# Side-chain swaps in a minibinder against an RNA 2',3'-cyclic phosphodiesterase

A phenylalanine on a β-strand, within reach of several binder side chains, marked the site on the target, the RNA 2',3'-cyclic phosphodiesterase of Alkalihalobacillus. The binder had 66 residues and three helices. All structures and binding effects described here came from computation, not measurement.

Target sequence: MSTHYFIAITLEDMKSELKSVQKNLDTSLFKHVVEPDDFHITLQFLGEAKEEQLSDLGEQLKEITENVSSFEITLNKIGTFGKLSQPRVLYVDVEKTKSLEHLHQMVAEACKDSGFRVDRREYRPHITLAKKWRYPEKKIGRNTPDIHKASQEISSIGLFRVAPFEIPRYKCVARYEFKK

Starting binder: MKTAEERLEAIIQELLAAADAPDFEDIFLDLLFDFYDVIEESEGEITKEELEEYYQQFLQIFRKYL

This is the structural model for those sequences.
């Protein structure tokens, strides 16, 4: 089976806070609870990649990040994807700032120029906490707790490969530091 | 309980059914991890060649509809 790659922001300063949010939610209803070392915000999923594509993308990402200043992200609220009563994914979204949106747009264009197919659907930045609804006879609780709106400075992005049978599952292959 | 082949066929059909969904990529990623679960949980139940055939079908659907 082939290896999958993605570009993401890591959340080193928020692991404990996100783990606390995770513990305060009914994640026992999900088959996959995300490890704290795997928390991230995806910028672009690449899927399969040829070495030449990754090399070209890496050169473009380096150029992009050399011209980007560090910026802040802020946790917003809990959300779900899939069925409202039995979601596929439980996540925390983040405030979609101009800086984050601009970074996403530049990364998406670099991926397209490097020969990757790029999703044209609306970008919804989020941090997955749990996946895959477990009990067909149960429903998620009606009340979503408020979360503390913690913030973190973002000063880099990473290229990651999926190692599905390891913990942590996402291995950093390259990291690209912002100019500040 | 579903066999490995039944689980893999269900994954393929669910991705096909999602081809026009606004969250198609998220559905693909969720199903990709379901694919990994079948590999881990069904060791010896399905041949390596059969597994690879399902996997290539799954990727072809993603490439076609992304």
């Amino acid at each position: 089976m082939s290896t999958h790659y993605f570009i993401a922001i890591t959340l080193e300063d928020m692991k404990s806070e996100l783990k606390s949010v995770q513990k305060n939610l009914d994640t026992s209803l999900f088959k996959h609870v995300v490890e704290p070392d795997d928390f991230h915000i995806t910028l672009q999923f690449l899927g399969e990649a040829k070495e030449e594509q990754l090399s070209d993308l890496g050169e473009q990402l380096k150029e992009i990040t050399e011209n980007v200043s560090s910026f802040e992200i802020t946790l917003n609220k809990i959300g779900t994807f899939g069925k409202l009563s039995q979601p596929r994914v439980l996540y925390v979204d983040v405030e979609k700032t101009k800086s984050l949106e601009h970074l996403h747009q530049m990364v998406a264009e670099a991926c397209k120029d490097s020969g990757f197919r790029v999703d044209r659907r609306e970008y919804r930045p989020h941090i997955t906490l749990a996946k895959k609804w477990r009990y067909p006879e149960k429903k998620i609780g009606r009340n979503t707790p408020d979360i503390h709106k913690a913030s973190q400075e973002i000063s880099s992005i990473g290229l990651f490969r999926v190692a599905p049978f390891e913990i942590p599952r996402y291995k950093c292959v390259a990291r690209y530091e912002f100019k500040k | 309980m579903k066999t490995a082949e039944e689980r893999l066929e269900a994954i393929i059909q669910e991705l096909l059914a999602a081809a026009d969904a606004p969250d198609f990529e998220d559905i693909f990623l969720d199903l990709l991890f379901d694919f990994y679960d079948v590999i881990e949980e069904s060791e010896g139940e399905i041949t390596k060649e059969e597994l690879e055939e399902y996997y290539q079908q799954f990727l072809q659907i993603f490439r076609k509809y992304l």

Binder helices 2 and 3 lay against that phenylalanine, target F45. Each variant was compared with the baseline, the best design up to that point.

## R7Q and L66Q

Swapping in R7Q and L66Q left a far weaker predicted binder. Q7 escaped the like charges of target K31 and K132 but made no steady contact. The terminal L66 had rested against target R117 and D119, whereas Q66 only grazed F45 and R117. Lost nonpolar packing was a plausible cause, although neither swap was tested alone.

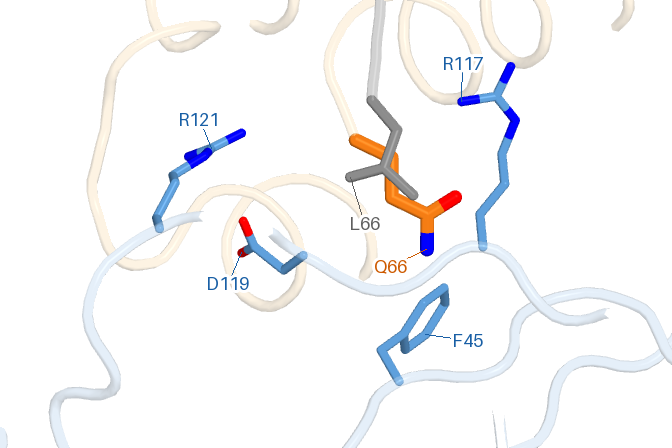
L66Q near target F45, R117, D119 and R121, with the old side chain gray, the new one orange and target residues blue. In every panel, a dashed line is a polar contact in that particular model; only those that persist from model to model count as bonds in the text.

## F28Y and Y36F

Carrying F28Y and Y36F, the binder was predicted to attach less firmly. In helix 2, Y28 still touched target F45 and added packing and a hydrogen bond with target H4. F36 retained the tyrosine's contacts with target M1, P164 and F165. Binder Y55 lost a hydrogen bond to target S2, but the contacts did not clearly explain the decline.

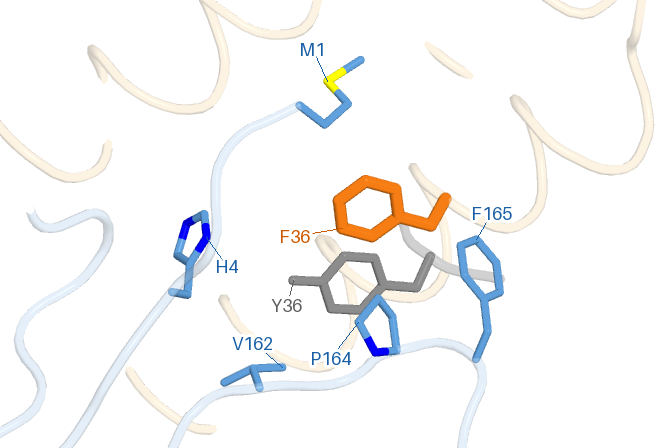
Y36F beside target M1, H4, V162, P164 and F165.

## L59Y

With L59Y, predicted binding improved over the baseline. This helix 3 leucine had only packed against target E48; tyrosine kept that contact and hydrogen-bonded to the E48 backbone. Binder Y55 also gained a hydrogen bond to E48, while binder R63 lost its salt bridge there. The longer, hydroxyl-tipped side chain probably suited this polar loop, and the variant became the baseline.

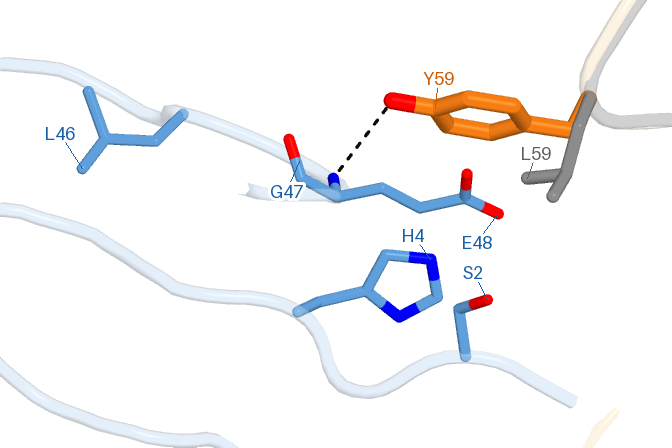
L59Y beside target S2, H4, L46, G47 and E48.

## D23T and E25R

The variant with D23T and E25R was predicted to be far looser. D23, in the loop before helix 2, had only brushed target R121, and E25 had lain against the like-charged target D119. Arginine might have relieved that repulsion, but no reliable bound pose emerged, and the responsible swap could not be identified.

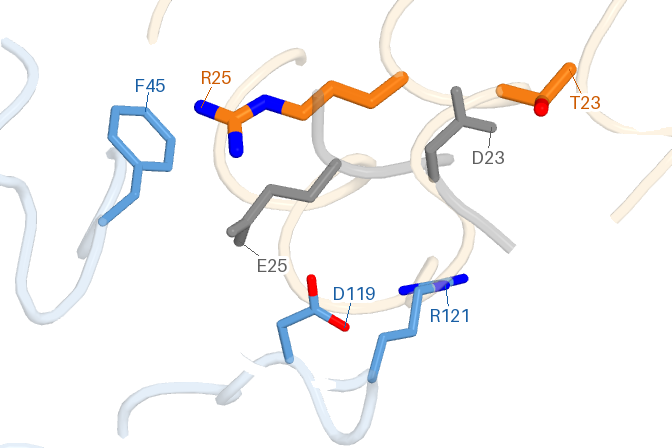
E25R and D23T laid onto the earlier design's pose, near target F45, D119 and R121.

## Y59R and R63F

Swapping in Y59R and R63F gave about equal predicted binding. R59 traded the tyrosine's hydrogen bond and packing for a salt bridge with target E48. F63, also in helix 3, kept the backbone hydrogen bond to target R117 and replaced charge repulsion with packing. The swaps may have been individually neutral or may have cancelled; neither was kept.

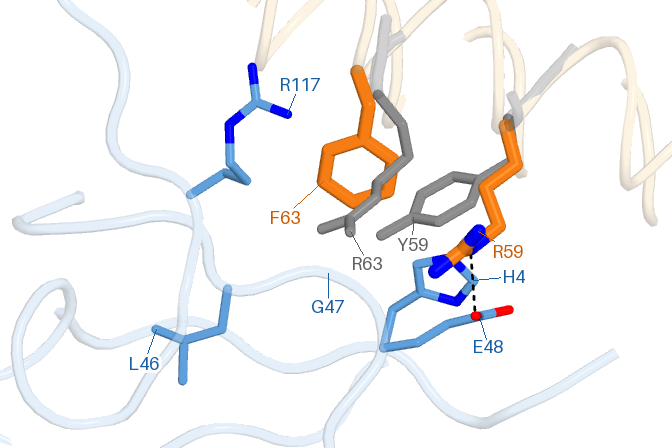
Y59R and R63F with target H4, L46, G47, E48 and R117.

## D23P

Carrying D23P, the binder was expected to attach far less firmly, and it had no dependable pose. The aspartate's marginal contact with target R121 hardly explained this. Aspartate just before a helix often stabilizes its first turn, so a structural role was possible, which would also fit the earlier variant containing D23T.

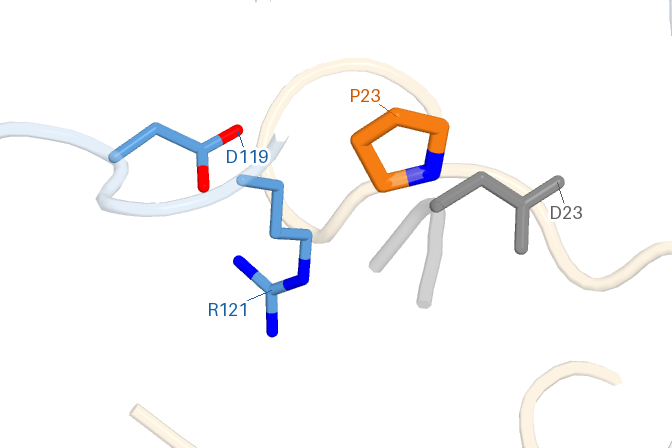
D23P laid onto the earlier design's pose, near target D119 and R121.

## A18L and D26E

With A18L and D26E, computed binding improved. Neither original residue had touched the target steadily. L18, in helix 1, only skimmed target R88. E26, in helix 2, hydrogen-bonded to target H126 and T128 and formed both packing and a salt bridge with K131. One extra methylene apparently brought the carboxylate within reach, though the pairing left the credit unproven. Both swaps entered the baseline.

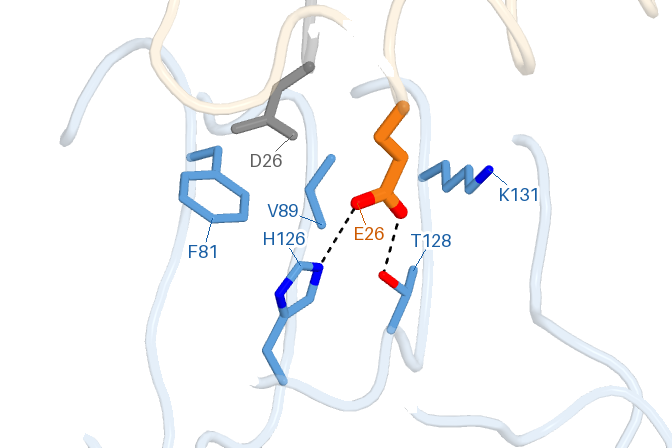
D26E among target F81, V89, H126, T128 and K131.

## E52K and Y59W

The variant with E52K and Y59W was likely far looser than the baseline. In helix 3, K52 lost the glutamate's hydrogen bond to the target M1 backbone. W59 settled against target H4 and G47, giving up the tyrosine's contacts with E48. Either lost polar anchor could have contributed.

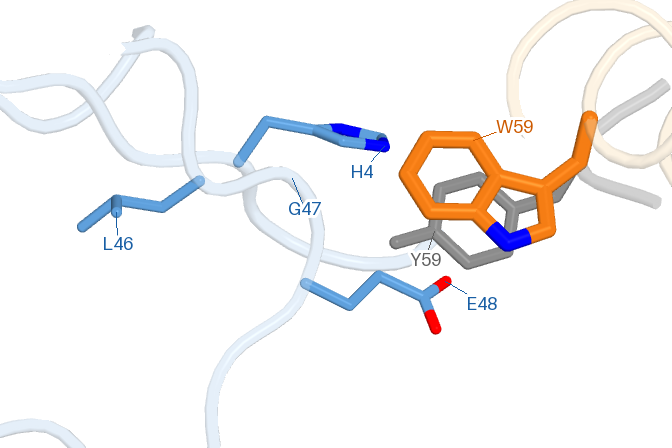
Y59W beside target H4, L46, G47 and E48.

## A19T and F28L

Swapping in A19T and F28L produced a far weaker predicted binder, with no trustworthy pose. The backbone of loop residue A19 had hydrogen-bonded to target R121, and F28 had covered target H4 and F45. Leucine may have filled the ring's space poorly, or β-branched threonine may have disturbed the loop.

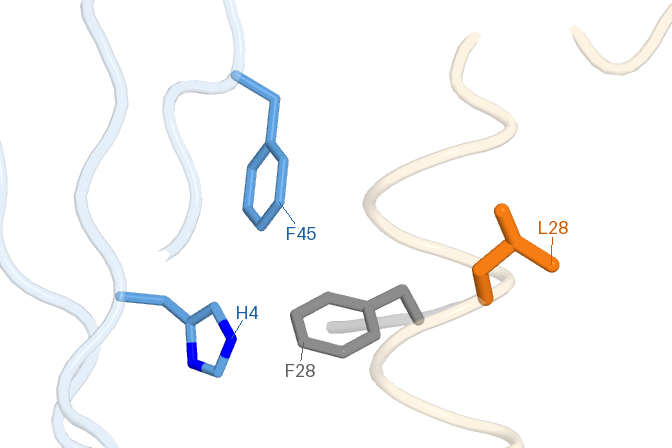
F28L near target H4 and F45.

## E25D and Y36R

Carrying E25D and Y36R, the binder attached far less firmly in the prediction. D25 still touched target F45 and faced the negative D119, but no longer packed against the latter. R36 kept contact with target P164 and F165 and hydrogen-bonded to the P164 backbone, yet it lost M1 and placed a positive charge near R169. Binder E26 also lost its salt bridge to target K131, leaving several possible causes.

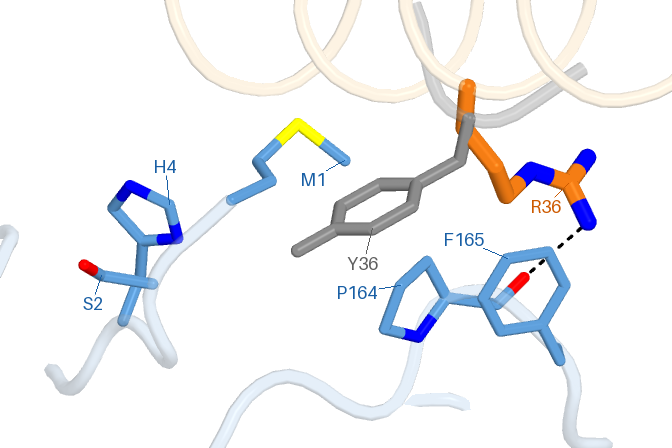
Y36R beside target M1, S2, H4, P164 and F165.

## Y36L

With Y36L, predicted binding deteriorated sharply, and the binder could not be placed with confidence. Tyrosine had spanned target M1, P164 and F165. Since leucine is also hydrophobic, this single swap suggested that the patch required the ring's breadth as well as nonpolar surface.

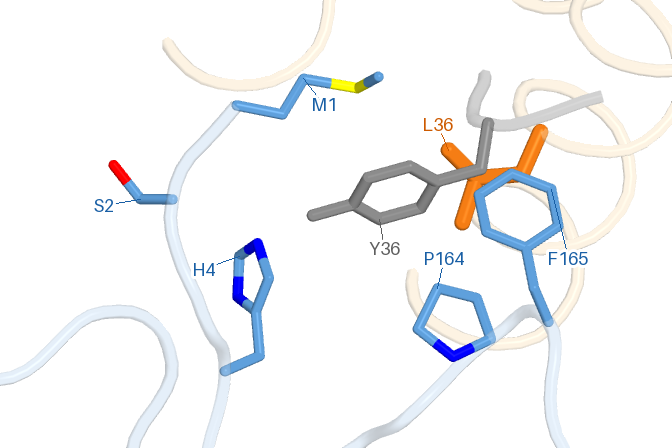
Y36L near target M1, S2, H4, P164 and F165.

## E26A and R63Y

The variant with E26A and R63Y was modelled as far looser. Alanine lost all of the glutamate's contacts with target H126, T128 and K131. Y63 preserved the packing and backbone hydrogen bond with target R117, making position 26 the likelier source of the decline.

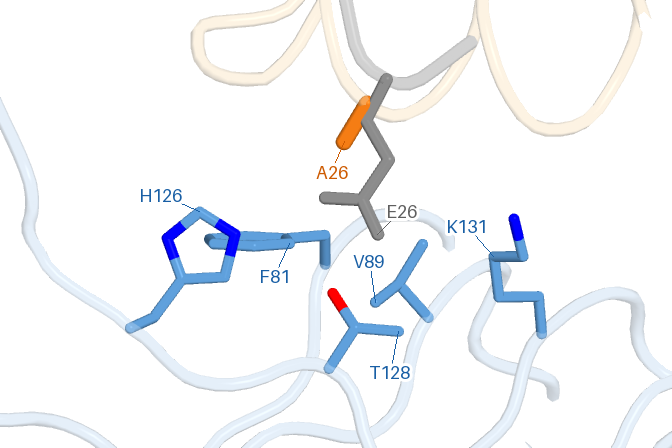
E26A among target F81, V89, H126, T128 and K131.

## A19K and E25P

Swapping in A19K and E25P left a stronger predicted binder. K19 kept the backbone hydrogen bond to target R121. P25 still packed against target F45 and D119, without the glutamate's repulsion from D119. Proline also suits the first turn of a helix and may have stiffened helix 2, although its share of the gain was not isolated. Both swaps were carried forward.

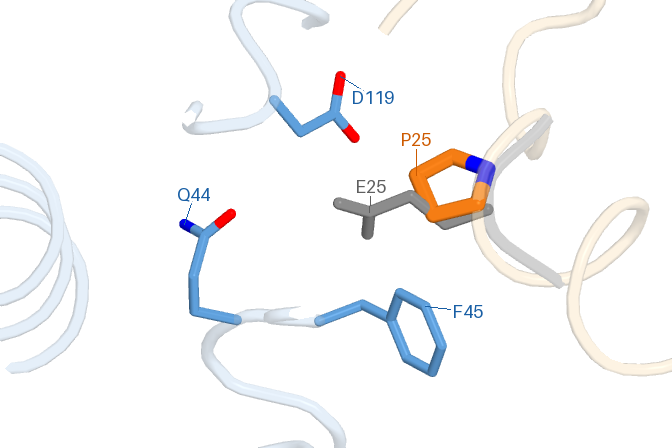
E25P beside target Q44, F45 and D119.

## Y36K

Carrying Y36K, the binder was predicted to attach far less firmly. Lysine touched only target M1, abandoning P164 and F165, and binder L29 and F33 lost contact with target Y170. A flexible, charged chain seemed a poor substitute for a ring on this nonpolar surface.

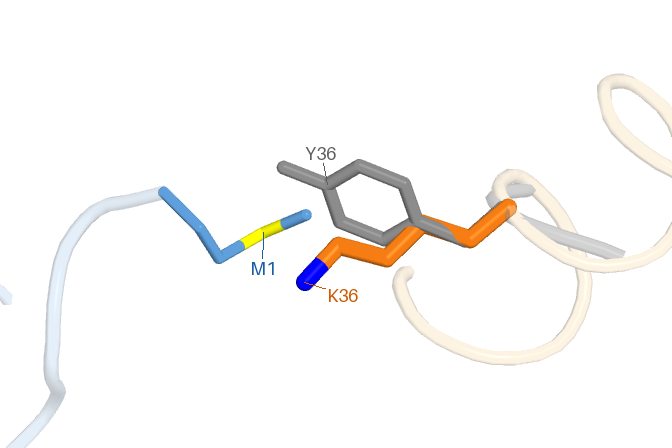
Y36K near target M1, with the old binder laid onto the new pose.

## R63Q

With R63Q, predicted binding held about steady. Glutamine kept the packing and backbone hydrogen bond with target R117, as phenylalanine and tyrosine had. Removing the like charge brought no evident benefit, so the baseline kept R63.

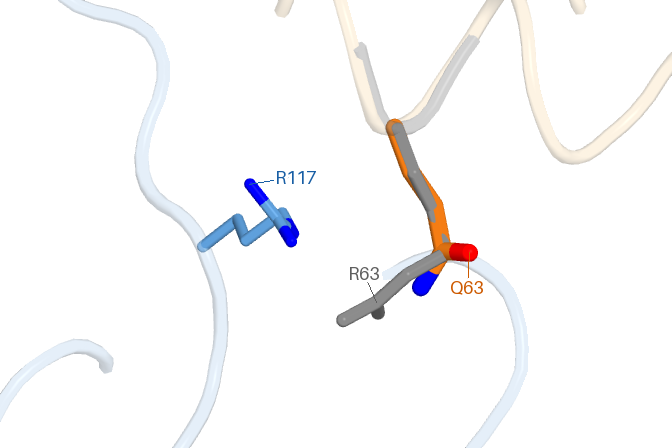
R63Q beside target R117.

## The resulting design

The best design combined A18L, A19K, E25P, D26E and L59Y. Its interface was modelled with confidence, and its predicted binding was far better than that of the start.

Final binder: MKTAEERLEAIIQELLALKDAPDFPEIFLDLLFDFYDVIEESEGEITKEELEEYYQQFYQIFRKYL

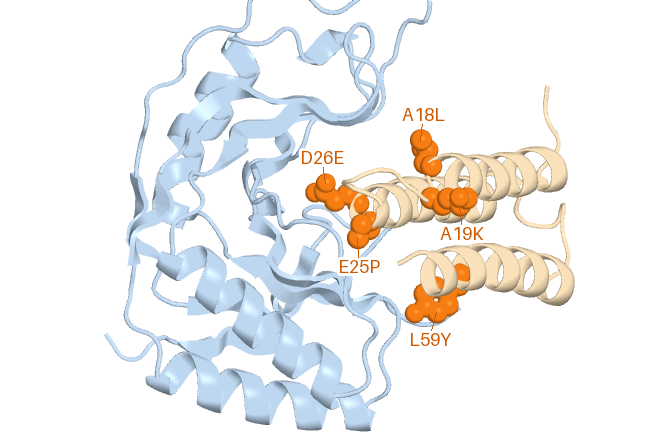
The final complex, with the target pale blue, the binder pale orange and side chains differing from the start as orange spheres.

## What the predictions favored

The predictions favored a nonpolar face on helix 2, with binder F28 over target H4 and F45, supported by L29, L32 and F33. Position 36 did best with tyrosine across target M1, P164 and F165; leucine and lysine were each strongly disfavored.

Around this core, the preferred polar anchors were E26, reaching target H126, and Y59, bonding to the target E48 backbone. Proline at 25 avoided an acid beside target D119, whereas position 63 appeared tolerant, probably because its hydrogen bond used the backbone.

Proline at 23 was a swap to avoid. On evidence from paired swaps only, the predictions also argued for keeping E52 and L66 and against shortening E26 or removing the ring at 28.